Reshaping a nanobody loop against a putative viral tail protein

The surface this nanobody covers lies on a putative tail protein from a viral metagenome, possibly one domain of a larger chain. It comprises an exposed strand, the loop that follows it, a stretch near the N-terminus and a hydrophobic patch on a nearby strand. All structures and effects described here are computed, and none has been measured.

Target sequence: MKPGIYDFTIYQGAPFSKSIALKDADGNAVDLTGYNVRLQARESYGDSIKIIDWSSEGESPVLSIPTPGNGIINVSATPVITAGLDFEICLYDVEVYTEADADVLRILQGVVNLSKEVTI

Starting nanobody: DVQLVESGGGLVQPGGSLRLSCAASGDISGRNLMGWYRQAPGKQRELVATIDSDGSTYYADSVKGRFTISRDNAKNTVYLQMNSLRPEDTAVYYCNAGVFLGPRIALEYWGQGTLVTVSS

Residues are numbered sequentially along each chain, with no antibody numbering scheme. The binder's CDR3 loop runs alongside the target's strand, where binder residues R104, A106 and E108 form backbone hydrogen bonds with target K23, A21 and S19, respectively. Between them, binder I105 and L107 rest on hydrophobic side chains. Binder L101 also lies against the target, and framework residue D1 forms a salt bridge with target K18. Each mutant is made from, and compared with, the best design so far.

The first mutant, L107->Q/E108->F, replaces a leucine resting on target Y6 and the glutamate paired with target S19. Its predicted hold on the target is much looser. No reliable binding arrangement emerges, so its contacts are unknown. A polar amide may be a poor partner for the tyrosine ring, although the phenylalanine could also contribute.

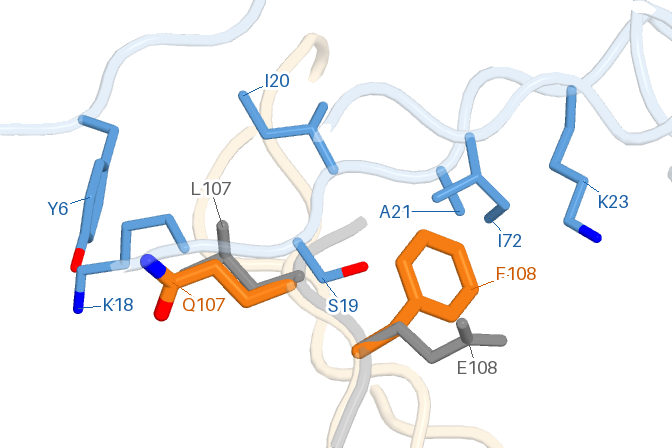
L107->Q/E108->F overlaid on the earlier pose near target Y6, S19 and A21, with old side chains gray, new ones orange and target residues blue. Dashes in these pictures mark polar contacts in a single prediction; the text goes by what most predictions agree on, which may be fewer bonds.

In R104->Y/I105->V, the outgoing arginine lies against target K23, D24 and A25, and the isoleucine against target I20, I107 and L108. One would expect this mutant to bind more tightly, and it becomes the best design so far. Binder Y104 keeps the backbone bond to K23 and covers target M1, D24 and A25. The smaller valine contacts only target I107, while binder L101 gains a backbone bond to target I5. The ring may suit the loop surface, or the valine may let the strand settle closer.

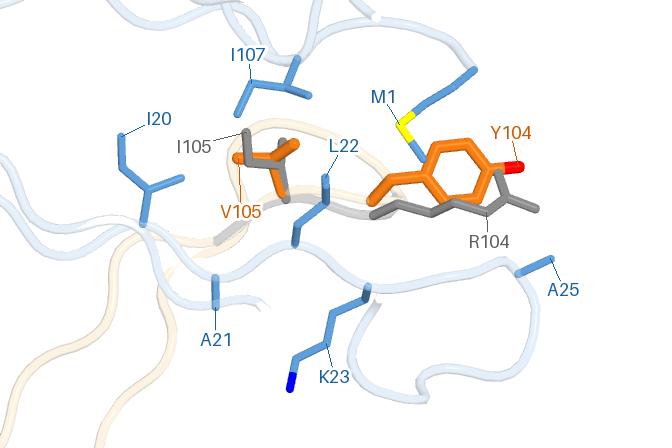
R104->Y/I105->V beside target M1, K23, A25 and I107.

The mutant Y104->R/E108->M removes that ring from target M1, D24 and A25 and changes the residue paired with target S19. The predicted consequence for complex formation is a loss. Yet both backbone bonds survive, the arginine lies against the same loop, and the methionine spreads over target S19, I20 and A21. Binder framework residues Y37, Q44 and R45 also reach target I72, T67 and N70, respectively. These added contacts do not explain the loss.

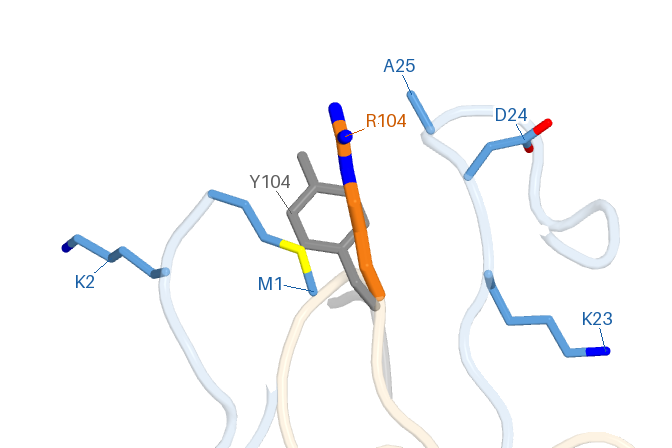
Y104->R beside target M1, K23, D24 and A25.

Y104->F/V105->T takes the hydroxyl off the ring covering target M1, D24 and A25, and puts one on the side chain touching target I107. The modelled grip is much looser. The phenylalanine keeps the tyrosine's contacts, whereas the threonine trades hydrophobic packing for a hydrogen bond to the backbone of target I107. This suggests that a polar group is costly in that patch, though the missing tyrosine hydroxyl may matter too.

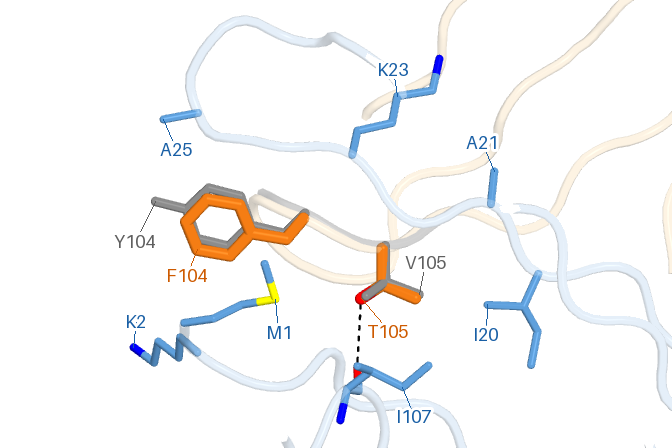
Y104->F/V105->T near target M1, K23, A25 and I107.

V105->A/L107->I/E108->W alters the binder residues that meet target I107, Y6 and S19, respectively. This mutant is expected to bind far more weakly than the best design so far. It has no dependable placement on the target. Alanine may leave the hydrophobic patch underfilled, but the reshaped side chain at 107 and the bulky tryptophan are also suspects.

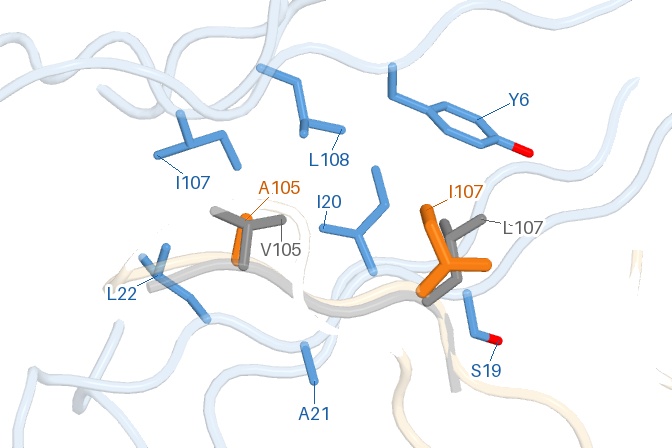
V105->A/L107->I near target Y6, L22, I107 and L108.

In A106->I/L107->I, the original alanine pairs through its backbone with target A21, and the leucine leans on target Y6. The computed result is a large loss in complex formation, again without a convincing pose. Isoleucine branches at its first side-chain carbon, so two in succession may crowd the paired strands.

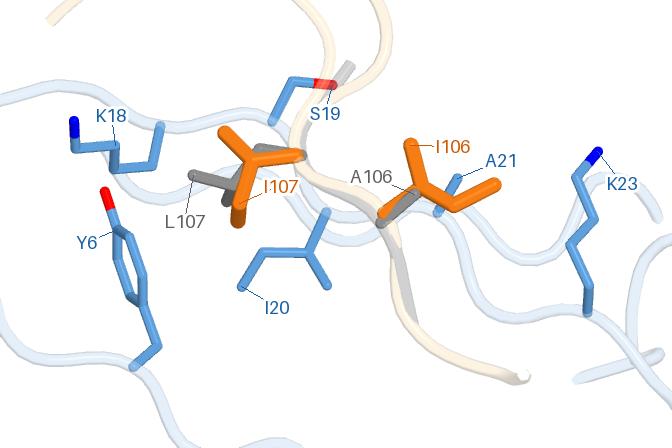
A106->I/L107->I beside target Y6, A21 and K23.

A106->L/L107->I changes the same two residues, opposite target A21 and Y6. The predicted hold is looser than that of the best design so far. Here a complex does form in the model: binder L106 keeps the backbone bond and touches target A21 and K23, and the new isoleucine still meets target Y6. Binder V105 and E108 add contacts with target L22 and A21, respectively. This mutant differs from the previous one only at 106, so leucine is better tolerated there than isoleucine in this setting, perhaps because it branches farther from the backbone.

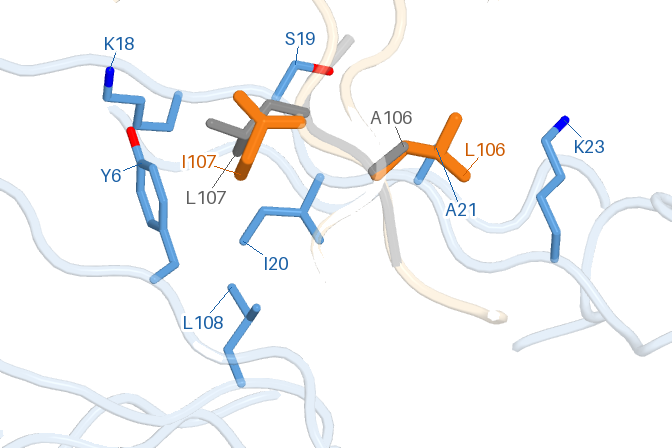
A106->L/L107->I beside target Y6, A21 and K23.

The mutant L101->V/L107->Y/Y109->D replaces both leucines that contact target Y6, along with a tyrosine that grazes target K18. Binder L101 also touches target L108 and bonds to the backbone of target I5. One would expect much weaker binding. The model cannot place the mutant with confidence. Shortening one leucine and enlarging the other plausibly spoils the fit around Y6, and any attraction between the aspartate and K18 is not enough to compensate.

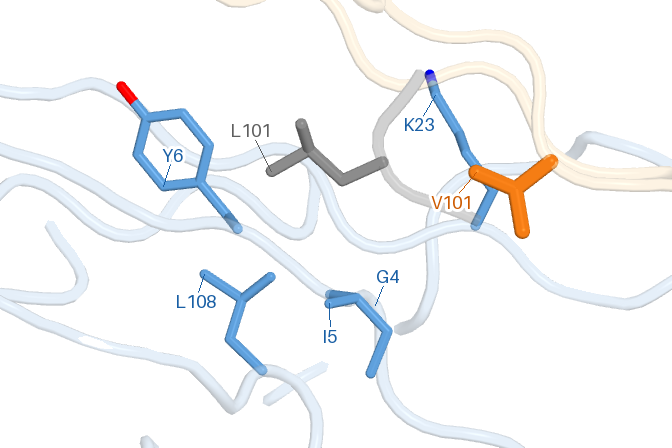
L101->V overlaid on the earlier pose near target I5, Y6 and L108.

Y104->W/L107->E enlarges the ring over target M1, D24 and A25 and puts a charge in place of the leucine on target Y6. The prediction for complex formation is a large loss. The nanobody adopts a different pose, with the tryptophan against target I51 and the glutamate making no lasting contact. A carboxylate is costly to bury, which may disfavor the original site, as may the larger ring.

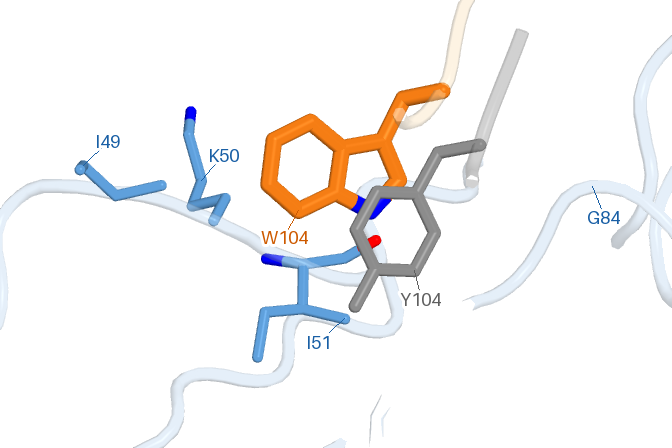
Y104->W near target I49, K50 and I51, with the earlier binder overlaid on the mutant's pose.

A106->R/L107->Y/Y109->F changes the binder residues paired with target A21, resting on target Y6 and brushing target K18. The computed hold is far looser, and no trustworthy arrangement is found. The arginine would bring positive charge near target K23, and tyrosine may be too large for the leucine's place, but neither effect is isolated.

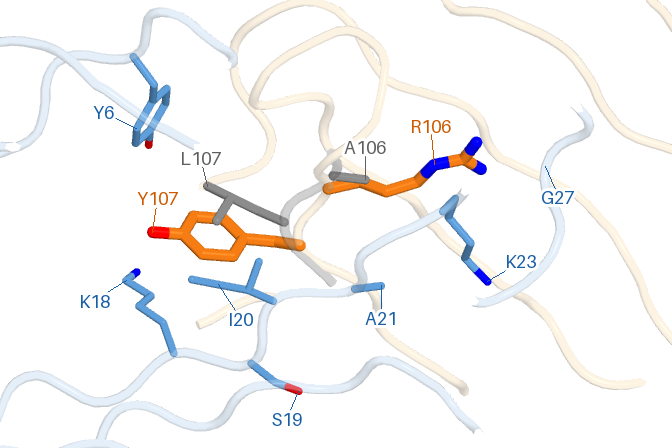
A106->R/L107->Y near target Y6, A21 and K23.

In G102->T/Y104->H, the glycine only skims target G4, while the tyrosine covers target M1, D24 and A25. This mutant is expected to bind more tightly and becomes the best design so far. The histidine preserves the tyrosine's contacts and adds a side-chain hydrogen bond to the backbone of target K23. The threonine lightly touches target K2, P3 and G4. Binder L101 gives up target I5 and L108 and gains G4, and binder V105 reaches target L22. The extra bond or the resettled loop could account for the gain.

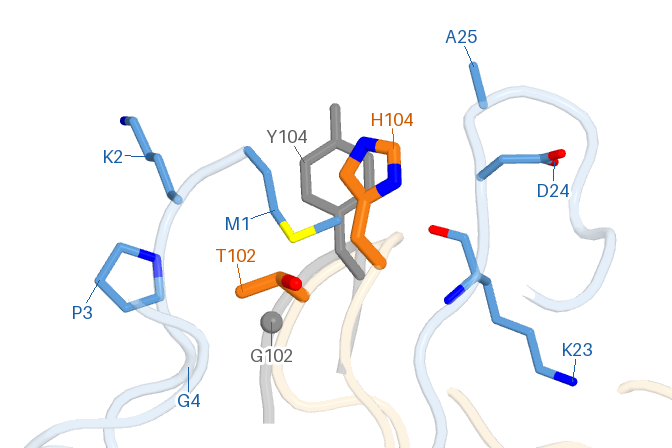
G102->T/Y104->H beside target M1, P3, G4, K23 and D24.

S56->I/Y58->N/H104->R changes two CDR2 residues that have no persistent target contact, together with the histidine bonded to target K23. The model shows essentially no difference in complex formation, so the histidine design is retained. The new CDR2 residues also stay clear of the target. The arginine loses the side-chain bond but keeps the backbone bond and still covers target M1, D24 and A25. Neither a ring nor the extra bond appears essential at 104.

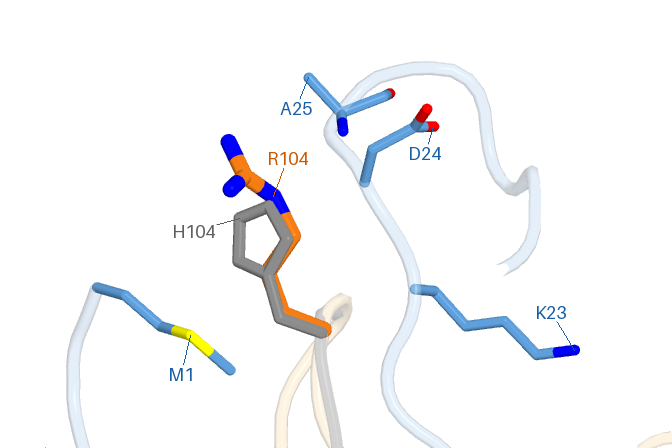
H104->R beside target M1, K23, D24 and A25.

L107->R/Y109->R replaces the leucine on target Y6 and a tyrosine at the fringe of target Y6 and K18. The predicted grip is much looser, with no credible pose. Two positive charges near K18 could be repelled, and the leucine's hydrophobic contact is forfeited as well.

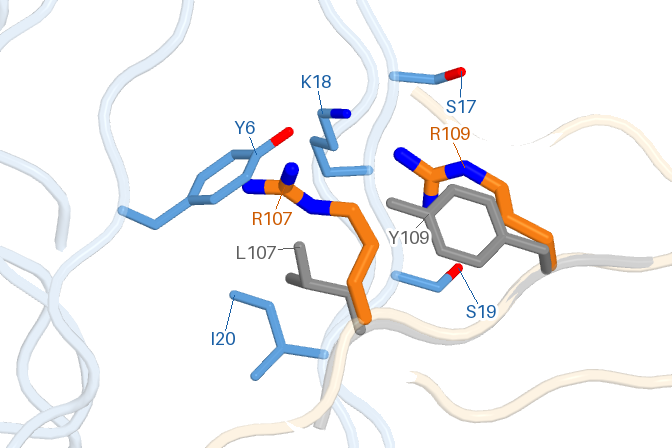
L107->R/Y109->R overlaid on the earlier pose near target Y6, K18 and S19.

F100->V/L101->V/H104->V substitutes a phenylalanine just reaching target K23, a leucine on target G4 and Y6, and the histidine over target M1, D24 and A25. One would expect far weaker binding. The mutant's position on the target is unresolved. Three short, branched side chains may fail to span the same surface, or may alter the turn of CDR3.

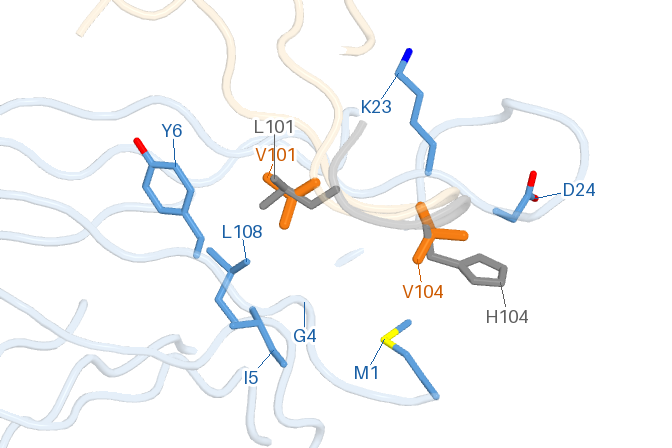
L101->V/H104->V near target M1, G4, Y6, K23 and D24.

In G98->L/H104->Y/E108->N, the glycine has no regular target contact, the histidine bonds to target K23, and the glutamate pairs with and lies against target S19. The predicted consequence is a gain in complex formation, making this the best design so far. The leucine reaches target A21. The tyrosine keeps the backbone bond and loop coverage, without the histidine's extra bond, and the asparagine adds a side-chain hydrogen bond to S19. Binder D1 now bonds to target Y6, and binder F100 settles against target K23. New packing and a short amide suited to the serine are both plausible contributors.

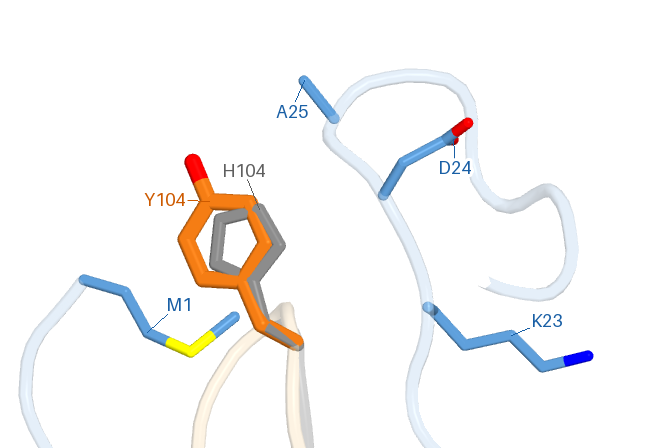
H104->Y beside target M1, K23, D24 and A25.

V105->L/L107->T replaces the valine now nestled among target L22, I107 and L108, and the leucine on target Y6. The modelled hold is much looser, and the mutant cannot be positioned reliably. The starting isoleucine was accommodated at 105, so added size alone is an unlikely explanation. Leucine's different shape, or a short polar threonine facing Y6, may be responsible.

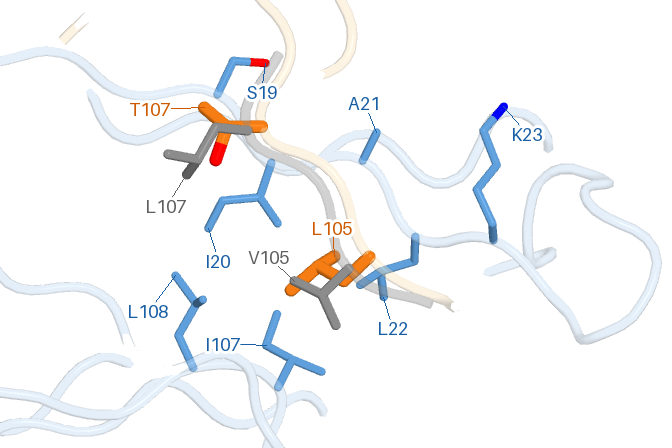
V105->L/L107->T overlaid on the earlier pose near target L22, I107 and L108.

The best design overall carries G98->L/G102->T/R104->Y/I105->V/E108->N relative to the start. It is predicted to bind far more tightly than the starting nanobody, with a confidently modelled interface.

Final nanobody: DVQLVESGGGLVQPGGSLRLSCAASGDISGRNLMGWYRQAPGKQRELVATIDSDGSTYYADSVKGRFTISRDNAKNTVYLQMNSLRPEDTAVYYCNALVFLTPYVALNYWGQGTLVTVSS

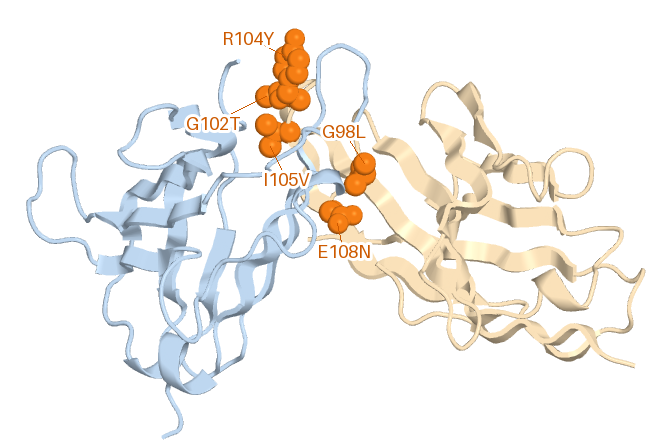
The final complex, with the target pale blue, the binder pale orange and side chains that differ from the start shown as orange spheres.

The predictions favor a CDR3 that pairs with target K23, A21 and S19 through the backbone of binder positions 104, 106 and 108, supported by hydrophobic side chains. They favor valine at binder 105 for the patch formed by target L22, I107 and L108, and leucines at binder 101 and 107 against target Y6. Every mutant that replaces L107 fares worse, although each carries other substitutions too. Binder 104 is more permissive, with tyrosine, histidine and arginine all able to cover target M1, D24 and A25. The favored design also has a small alanine at 106, a short polar asparagine at 108 for target S19, a leucine at 98 on target A21, T102 and F100 in the loop, and D1 beside target K18. The changes to avoid, on this mostly combined evidence, are polar or charged groups at 105 and 107, bulky residues at 106 and 108, and a shortened side chain at 101.